The site on this target, a PIN domain-containing protein from Burkholderiales, poses a problem of mixed chemistry. Its largely helical surface sets small nonpolar side chains, prolines and a tyrosine among arginines and acidic residues. An antibody Fv has to cover the nonpolar parts while giving any charge it buries a suitable partner. Everything said here about binding, structures and outcomes alike, comes from computed predictions and not from measurement.

Target sequence: MTSPLLRPALCVLDTQVLLDWALFDDPRVRPWAEAIQRGSVRWIYCAAMQVEALRVVHYPALARRFDPQASADKLADCFARWGQCCATPPTQHCLVCADPDDQMFLDLALAQHAANLLSRDRAVLQLARRARPLGLHIGPPESASAPG

Starting Fv: VH: DVQLQESGPSLVKPSQTLSLTCSVTGDSVTFKAVSWIRKFPGNRLEYMGFVKYDGDAYYNPSLKSRISITRDTSKNQYYLDLNSVTTEDTATYYCANKSLYYWGQGTLVTVSA VL: DIVLTQSPATLSVTPGNSVSLSCRASQSILKVLHWYQQKSHESPRLLIKYASTLVSGIPSRFSGSGSGTDFTLSINSVETEDFGMYFCQQDLGLLFTFGGGTKLEIK

Co-folded model of the target and the binder:
Amino acid sequence: MTSPLLRPALCVLDTQVLLDWALFDDPRVRPWAEAIQRGSVRWIYCAAMQVEALRVVHYPALARRFDPQASADKLADCFARWGQCCATPPTQHCLVCADPDDQMFLDLALAQHAANLLSRDRAVLQLARRARPLGLHIGPPESASAPG
Amino acid sequence: DVQLQESGPSLVKPSQTLSLTCSVTGDSVTFKAVSWIRKFPGNRLEYMGFVKYDGDAYYNPSLKSRISITRDTSKNQYYLDLNSVTTEDTATYYCANKSLYYWGQGTLVTVSA
Amino acid sequence: DIVLTQSPATLSVTPGNSVSLSCRASQSILKVLHWYQQKSHESPRLLIKYASTLVSGIPSRFSGSGSGTDFTLSINSVETEDFGMYFCQQDLGLLFTFGGGTKLEIK
Repeated sequence: MTSPLLRPALCVLDTQVLLDWALFDDPRVRPWAEAIQRGSVRWIYCAAMQVEALRVVHYPALARRFDPQASADKLADCFARWGQCCATPPTQHCLVCADPDDQMFLDLALAQHAANLLSRDRAVLQLARRARPLGLHIGPPESASAPG
Repeated sequence: DVQLQESGPSLVKPSQTLSLTCSVTGDSVTFKAVSWIRKFPGNRLEYMGFVKYDGDAYYNPSLKSRISITRDTSKNQYYLDLNSVTTEDTATYYCANKSLYYWGQGTLVTVSA
Repeated sequence: DIVLTQSPATLSVTPGNSVSLSCRASQSILKVLHWYQQKSHESPRLLIKYASTLVSGIPSRFSGSGSGTDFTLSINSVETEDFGMYFCQQDLGLLFTFGGGTKLEIK
């Protein structure tokens, strides 16, 4: 026990990691999903992330595998039960993603001082080294132990 | 800096296929998706569709029978094909990233006999 | 299709004055509304995302408001570089749509 404080660390999930949890039931995400559900870590998001997740389930590849409405319902439930909605963060100039479609994940993680940004996206993962001095671990779910 | 650049013919005859290329240069990160948008004479903008890095594509239903959007990830290029064009397809064609933050400079395509 | 209707079509203003541009959606789009500026011979430039969030590098005289079906872009103390076309755009679903535009011109 290294922290006597009662407030859990914060994490941000990119869209693919969220889908791996909520739709694919990917065992590599399960330790983080369980930590979120028991309150050992707090998953945070903003409106743009929620809109993106709900749009993505309508993309042709996912729509062929999963019913889009059922997927949207599962994601909406996941956000409502396990996520904490935050205000849209200001742009964080200290970590700029080459793909601006992913900037929001970095912006929120930095603005809220999240300990972890979980991602499989190459543009986001390329920032991992630069993020460490800022107190942010960027990596796929399996690259870090989920809190206690 | 990331740059997008459209290229292709500036004049196409009715009934032919309009083919354009979007070249992405700059930082080596591949976009998740690239969109095509056109602006008609009179300033009306129309979203045409996108293609994802994995090749999955979405098309505006008004165009779905005539349009194909594809890519070559090894060249970081994205392609628009619009079949059976008419003079009503005369427009400036843009490529952009998914969130429409980065735009190419646009290329005017005139469809005329 | 989600139709976006912009008004007025043309807005004449003396530099230094403030203006508001309207965008109305045919159905609720929550806050999923973005504003673009396009000057002559240029590509569109994103100004405001998600109704009210100012994009990095955009002057603070630009602001946005609204939710549901009614949205407003405001320019406080218009400068000469602000003249041009303004478009709203929504991407709630897969089919993105644009408003018809408002031309901001010098009075």

Numbering is sequential along each chain, with no antibody scheme applied, and binder residues are marked heavy or light. In the starting model, heavy CDR-H2 lay over target Tyr59 to Ala61, CDR-H3 met target Pro100 and Asp101, and light Asp91 formed a salt bridge with target Arg55. Each variant was made from, and compared with, the baseline: the best design up to that point.

## Variant 1: heavy 31, light 56

Heavy Phe31 to Lys with light Ser56 to Tyr was predicted to be deleterious. The phenylalanine in CDR-H1 had only grazed target Ala98 to Pro100, while the serine in CDR-L2 had rested on target Thr91 and hydrogen-bonded to His93. A bulky ring may not reproduce that short polar contact, but the variant could not be placed reliably, so the cause stayed uncertain.

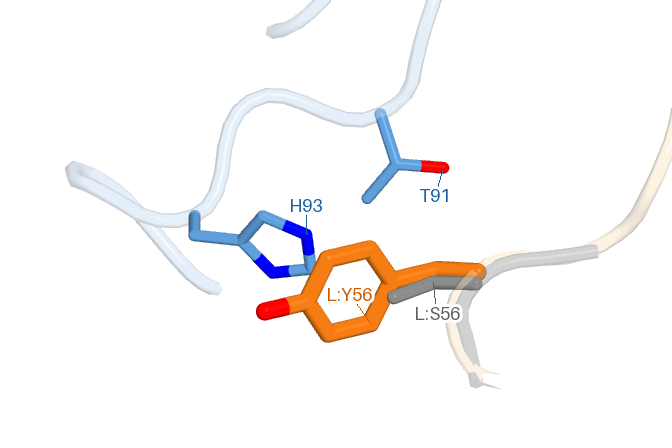
Light Ser56 to Tyr, overlaid on the earlier pose near target Thr91 and His93, with the old side chain gray, the new one orange and target residues blue. The close-ups each come from a single predicted structure, whose polar contacts are dashed; the description keeps to bonds found in a majority of the models.

## Variant 2: heavy 56 and 102

Predicted affinity fell sharply with heavy Asp56 to Asn and heavy Tyr102 to Phe. The aspartate had lain against target Pro60 and Ala61, hydrogen-bonding to the latter's backbone, and the tyrosine had covered target Pro100. These conservative changes removed only a charge and a hydroxyl, yet no dependable pose remained to show which mattered.

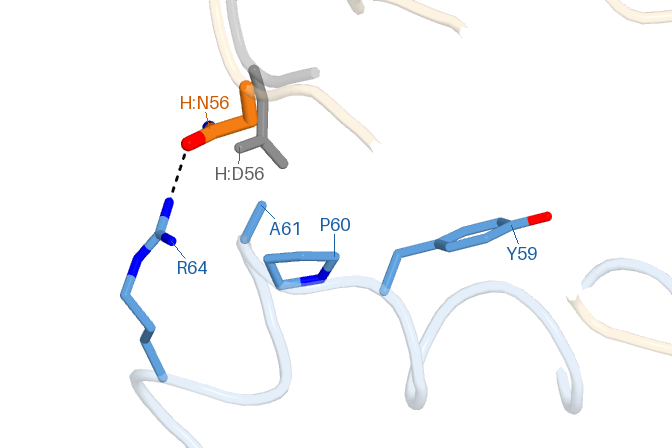
Heavy Asp56 to Asn, with target Tyr59, Pro60, Ala61 and Arg64.

## Variant 3: heavy 31 and 56

Heavy Phe31 to Lys with heavy Asp56 to Tyr gave a far poorer predicted binder. Its placement was uncertain. Tyrosine replaced the small acid at target Pro60 and Ala61 with a large neutral ring, which may have fitted badly, although the lysine had also appeared in an inferior variant.

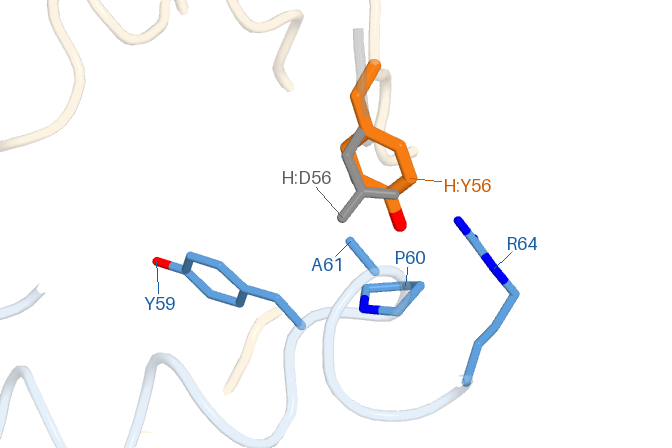
Heavy Asp56 to Tyr, with target Tyr59, Pro60, Ala61 and Arg64.

## Variant 4: heavy 52 and 54

With heavy Lys52 to Glu and heavy Asp54 to Ser, predicted affinity rose sharply, and this became the baseline. The lysine had leaned on target Tyr59, whereas neither new CDR-H2 residue held a steady contact. Elsewhere, light Leu92 reached target Val51 and light Leu94 gained a backbone hydrogen bond to Tyr59. Heavy Lys32 lost its salt bridge to target Asp121, and heavy Asp56 exchanged its backbone hydrogen bond for a salt bridge with target Arg64.

The gain therefore seemed indirect. Removing a positive charge may have helped the loop settle near the target's arginines, but the two mutations were not separated.

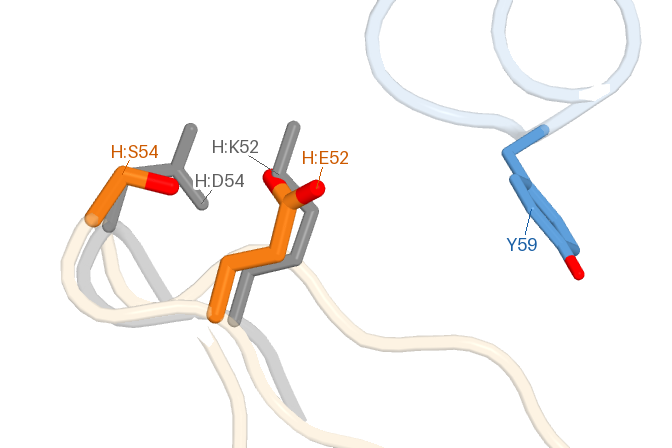
Heavy Lys52 to Glu and Asp54 to Ser, with target Tyr59.

## Variant 5: heavy 29 and 31

Heavy Val29 to Ile plus heavy Phe31 to His was far inferior by the score. In the baseline these CDR-H1 residues had sat against target Ala98 and Asp99, respectively. Extra bulk at one or a more polar ring at the other could have disturbed that fit, but the model was too uncertain to tell.

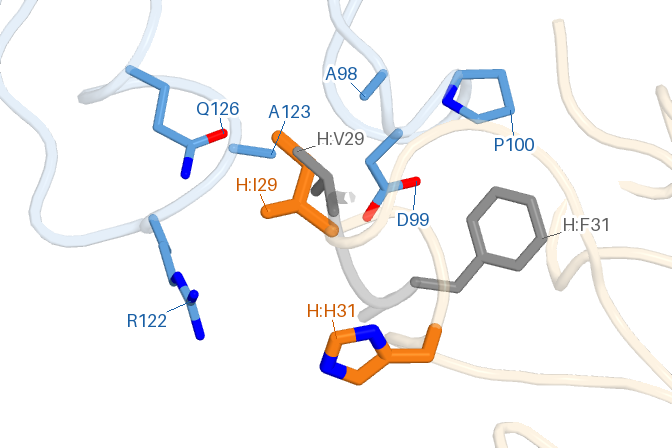
Heavy Val29 to Ile and Phe31 to His, with target residues including Ala98, Asp99 and Pro100.

## Variant 6: heavy 56, light 50

Heavy Asp56 to Glu and light Tyr50 to Ile were together predicted to be strongly deleterious. The aspartate had touched target Ala61 and paired with Arg64, and the tyrosine had covered target Ala48. No trustworthy pose emerged. Since glutamate kept the charge, the longer side chain or the loss of the light-chain ring could have been responsible.

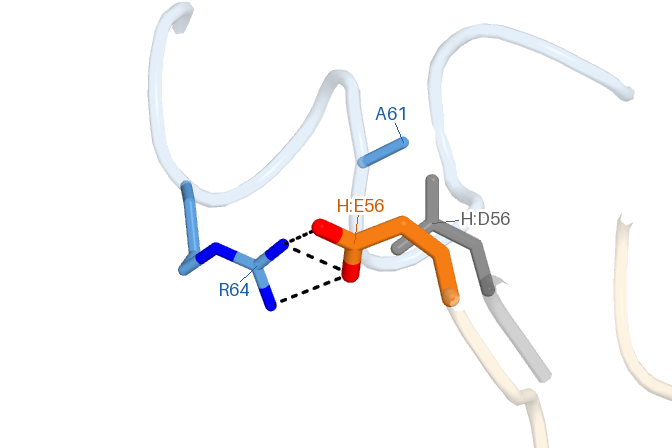
Heavy Asp56 to Glu, with target Ala61 and Arg64.

## Variant 7: heavy 98, light 32

Heavy Lys98 to Ile with light Val32 to Gly made a better predicted binder, and both were carried forward. The CDR-H3 lysine had made a backbone hydrogen bond to target Asp101 but held its charge close to target Arg55. Isoleucine instead settled against target Tyr59, plausibly trading repulsion for nonpolar contact. Glycine in CDR-L1 gave up most of valine's contact with target Val51.

The pose shifted, and the missing side chain may have allowed room for this. Light Leu30 took up Val51, heavy Phe50 reached target Pro60, and heavy Lys32 regained its bridge to target Asp121, while CDR-H1 lost contacts with target Asp99.

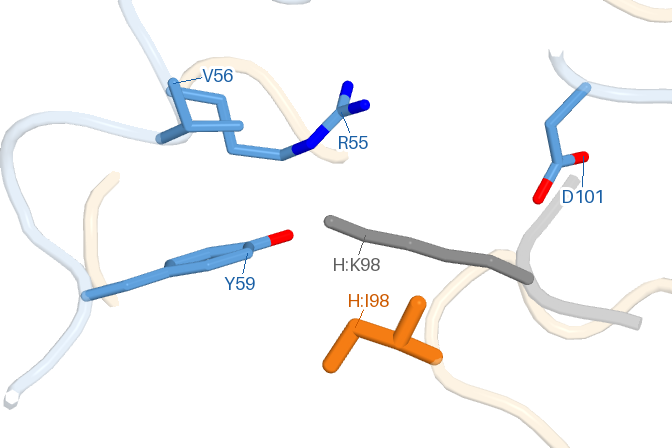
Heavy Lys98 to Ile, with target Arg55, Val56, Tyr59 and Asp101.

## Variant 8: light 29 and 52

Light Ile29 to Lys with light Ser52 to Asn lowered predicted affinity greatly. The original residues had merely brushed target Val51 and Thr88, respectively, and the variant had no reliable placement. Such faint contacts did not explain the loss, though the isoleucine may have supported the shape of CDR-L1.

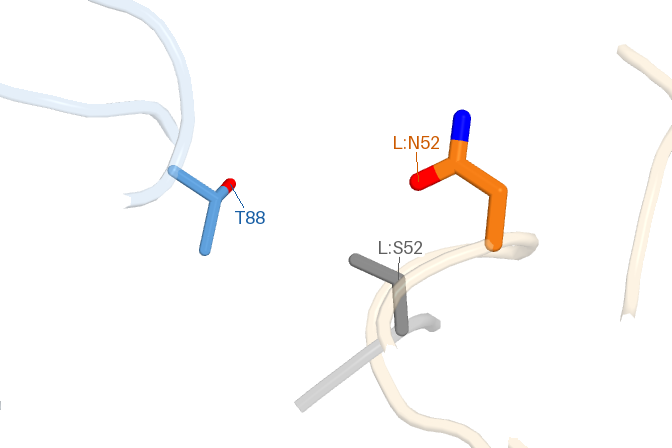
Light Ser52 to Asn, with target Thr88.

## Variant 9: heavy 54, light 32

Two reversions, heavy Ser54 to Asp and light Gly32 to Val, were far inferior by the score. The aspartate only skimmed target Ala61. Valine recovered its contact with target Val51, but light Leu30 lost that residue, light Lys31 left target Ala47, and light Lys49 lost its hydrogen bond to the target Pro100 backbone. In this pose, the added bulk may have held the light chain away from the surface.

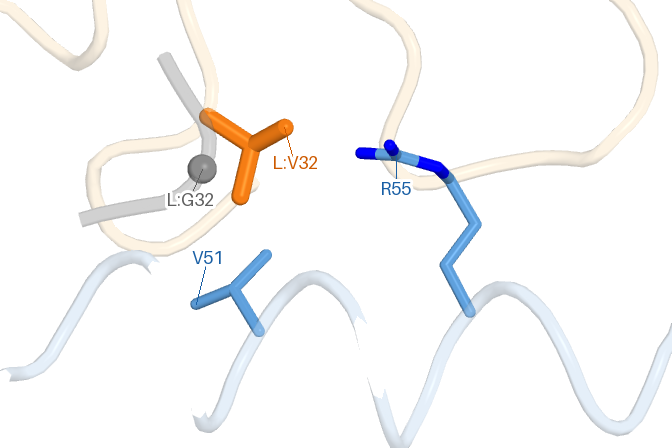
Light Gly32 to Val, with target Val51 and Arg55.

## Variant 10: heavy 52 and 98

Predicted affinity dropped steeply after heavy Glu52 to Lys and heavy Ile98 to Met. The glutamate had been at the edge of target Tyr59 to Ala61, and the isoleucine against Tyr59. The Fv moved, with lysine hydrogen-bonding to the backbone of target Ala80 and Gly83 and methionine lying on Arg81 and Trp82. These contacts apparently did not make up for those lost at target Pro60, Arg64 and Pro100.

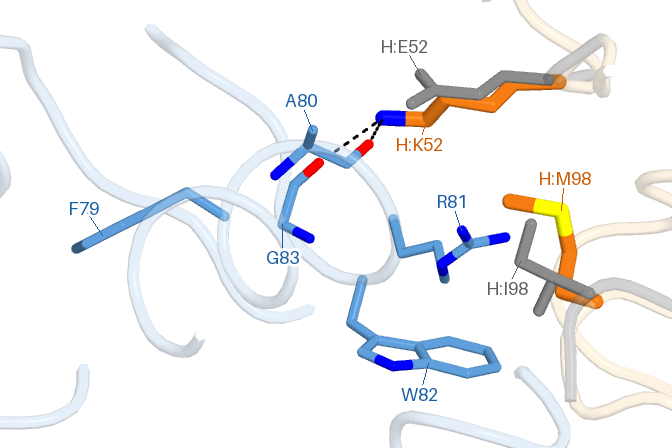
Heavy Glu52 to Lys and Ile98 to Met, with the old binder overlaid on the new pose beside target Phe79 to Gly83.

## Variant 11: heavy 58 and 102

Heavy Tyr58 to Gly together with heavy Tyr102 to Arg produced a much poorer predicted binder. The tyrosines had covered target Pro60 and Pro100, respectively, and neither replacement kept a steady contact. Light Lys49 and Tyr50 also lost hydrogen bonds to target Pro100 and Arg55. Aromatic faces stack well on proline rings, so removing both probably cost useful packing.

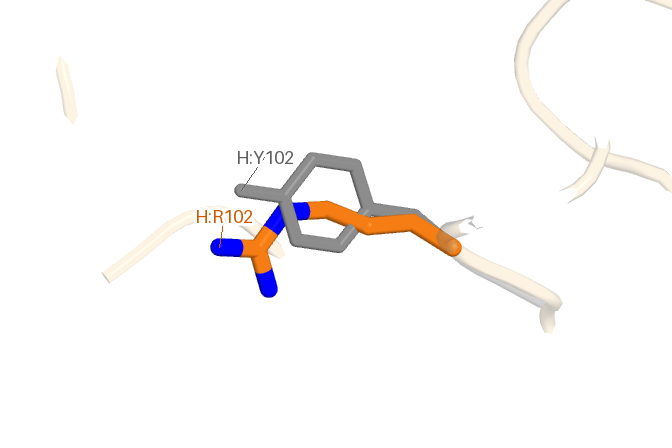
Heavy Tyr102 to Arg, with the old binder overlaid on the new pose and no target residue near enough to draw.

## Variant 12: heavy 57, light 31

Heavy Ala57 to Ile with light Lys31 to Ala was predicted to be about neutral, and the baseline was kept. Isoleucine, like the alanine before it, hardly reached target Pro60. The lysine's contact with target Ala47 gave way to faint ones with Ala47 and Val51, and light Leu92 slipped off Val51. Both side chains appeared dispensable, unless their effects cancelled.

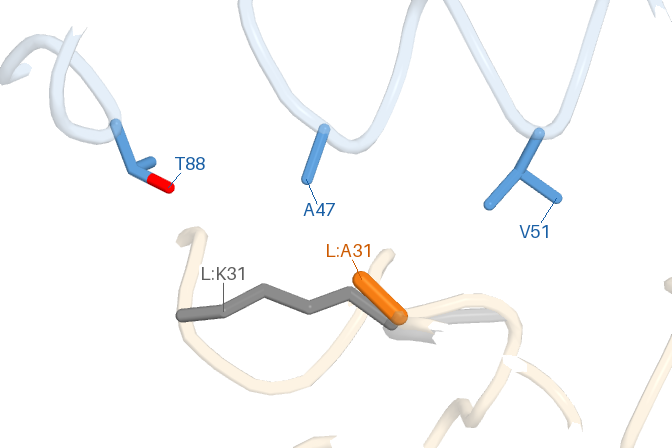
Light Lys31 to Ala, with target Ala47, Val51 and Thr88.

## Variant 13: light 32 and 49

Light Gly32 to Val and light Lys49 to Val brought a large fall in predicted affinity. The pose was too uncertain to read. Valine at light 49, a framework position, could not supply lysine's side-chain hydrogen bond to the target Pro100 backbone, and valine at light 32 may again have added unwelcome bulk beside target Val51.

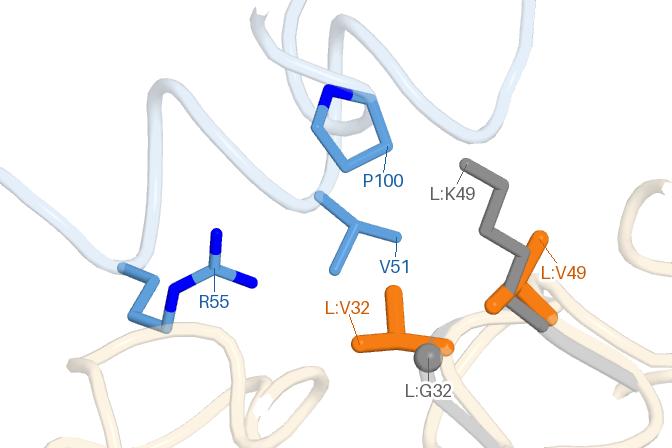
Light Lys49 to Val and Gly32 to Val, overlaid on the earlier pose with target Val51, Arg55 and Pro100.

## Variant 14: heavy 57 and 98

The pairing of heavy Ala57 to Leu and heavy Ile98 to Pro was predicted to be highly deleterious. Leucine stayed marginal to target Pro60. Proline abandoned isoleucine's contact with target Tyr59 and only grazed Asp101. Heavy Phe50 came off Pro60, and the hydrogen bonds of light Lys49 and Tyr50 disappeared. Since a similar substitution at heavy 57 had seemed tolerable, proline, which constrains the CDR-H3 backbone, was the likelier cause.

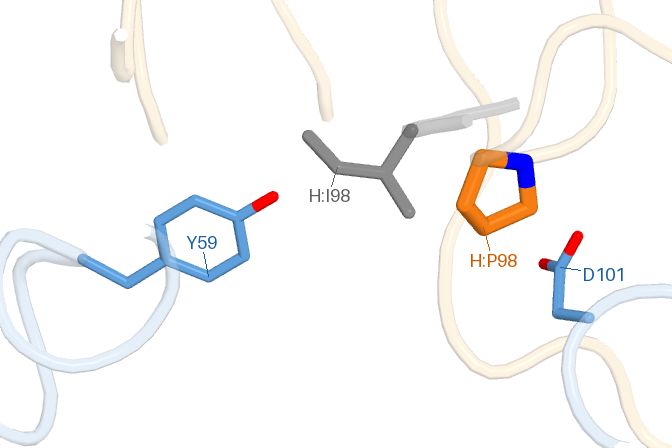
Heavy Ile98 to Pro, with target Tyr59 and Asp101.

## Variant 15: heavy 58 and 101

Heavy Tyr58 to Trp with heavy Tyr101 to Val was inferior by the score. Tryptophan preserved the contact with target Pro60, but valine fell short of target Pro100, which the tyrosine had covered. Light Lys49 and Tyr50 again lost their hydrogen bonds, while light Thr53 reached target Thr88. The missing ring at Pro100 was the more plausible source of the loss.

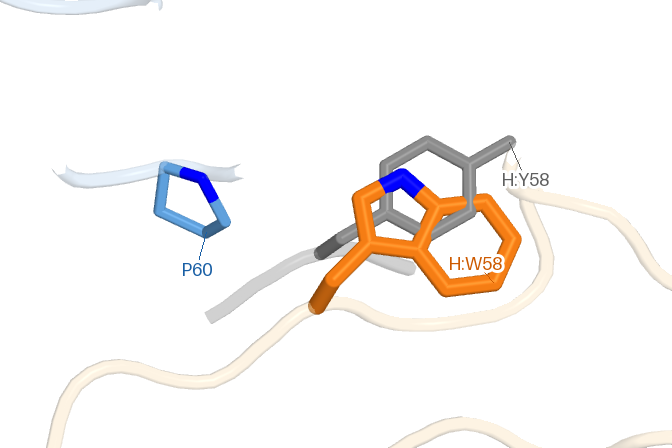
Heavy Tyr58 to Trp, with target Pro60.

## Variant 16: light 31 and 95

Light Lys31 to Ala with light Leu95 to Pro was predicted to be strongly beneficial and became the baseline. Alanine again made only faint contact with target Ala47 and Val51 in place of lysine's firmer one with Ala47. Neither leucine nor proline steadily touched the target, but neighbouring light Phe96 now met target Tyr59, and heavy Glu52 closed on Pro60.

The alanine had been part of a neutral pair in variant 12, which pointed to the proline without strictly isolating it. Proline is common at this point in kappa CDR-L3 loops and may have steadied a useful conformation.

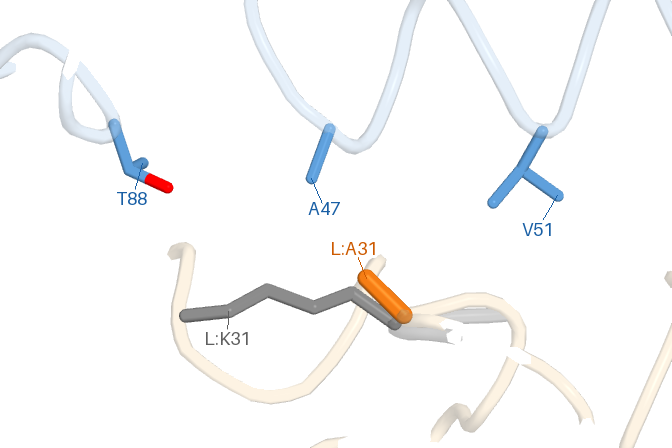
Light Lys31 to Ala, with target Ala47, Val51 and Thr88.

## Variant 17: heavy 99, light 32

Heavy Ser99 to Asn plus light Gly32 to Asp yielded a far poorer predicted binder. The serine had hydrogen-bonded to target Asp101, and the glycine had sat at the margin of target Val51. Asparagine may have been too long for that bond, or aspartate too bulky and polar beside the valine. No credible pose was available to decide.

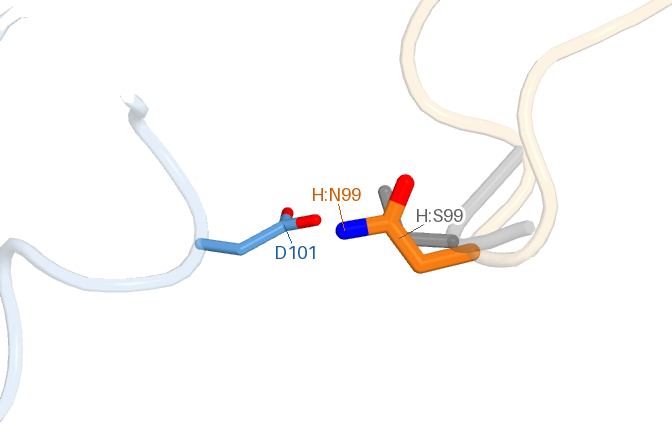
Heavy Ser99 to Asn, overlaid on the earlier pose with target Asp101.

## The resulting design

Variant 16 was the best overall, far superior to the start by the score and with a confidently predicted interface. It carried heavy Lys52 to Glu, Asp54 to Ser and Lys98 to Ile, with light Lys31 to Ala, Val32 to Gly and Leu95 to Pro.

Final Fv: VH: DVQLQESGPSLVKPSQTLSLTCSVTGDSVTFKAVSWIRKFPGNRLEYMGFVEYSGDAYYNPSLKSRISITRDTSKNQYYLDLNSVTTEDTATYYCANISLYYWGQGTLVTVSA VL: DIVLTQSPATLSVTPGNSVSLSCRASQSILAGLHWYQQKSHESPRLLIKYASTLVSGIPSRFSGSGSGTDFTLSINSVETEDFGMYFCQQDLGLPFTFGGGTKLEIK

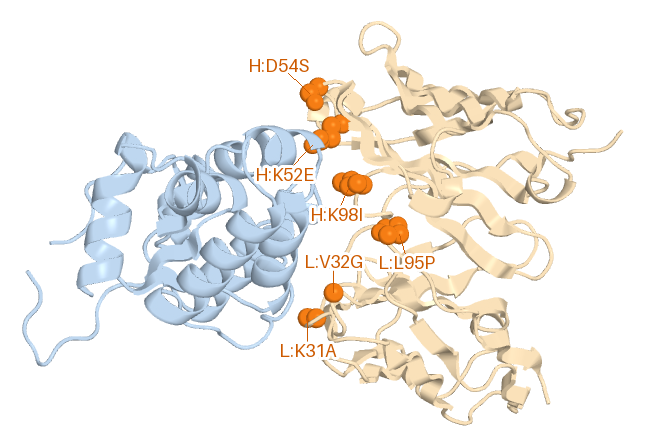
The whole final complex, with the target pale blue, the binder pale orange and side chains that differ from the start as orange spheres.

## What the target wants

The predictions favored aromatic and other nonpolar cover for the target's rings. Heavy Phe50, heavy Ile98 and light Phe96 gathered at target Tyr59, heavy Phe50 and Tyr58 at Pro60, and heavy Tyr101 and Tyr102 at Pro100. Light Tyr50 and Leu92 covered the target's Ala48 and Val51 patch, and light Leu94 met His58.

They also favored matched polar partners: light Asp91 and Tyr50 for target Arg55, heavy Asp56 for Arg64, and heavy Ser99 for Asp101. Heavy Glu52 and light Lys49 bonded to the target backbone at Ala61 and Pro100, respectively. Glycine at light 32 and proline at light 95 appeared to help through fit and loop shape.

The predictions argued against lysine at heavy 52 or 98, proline at heavy 98, replacing heavy Asp56, removing the rings over the target's prolines, and restoring bulk at light 32 in the final pose. Because every mutation was tested in a pair, these preferences for single positions remained inferences.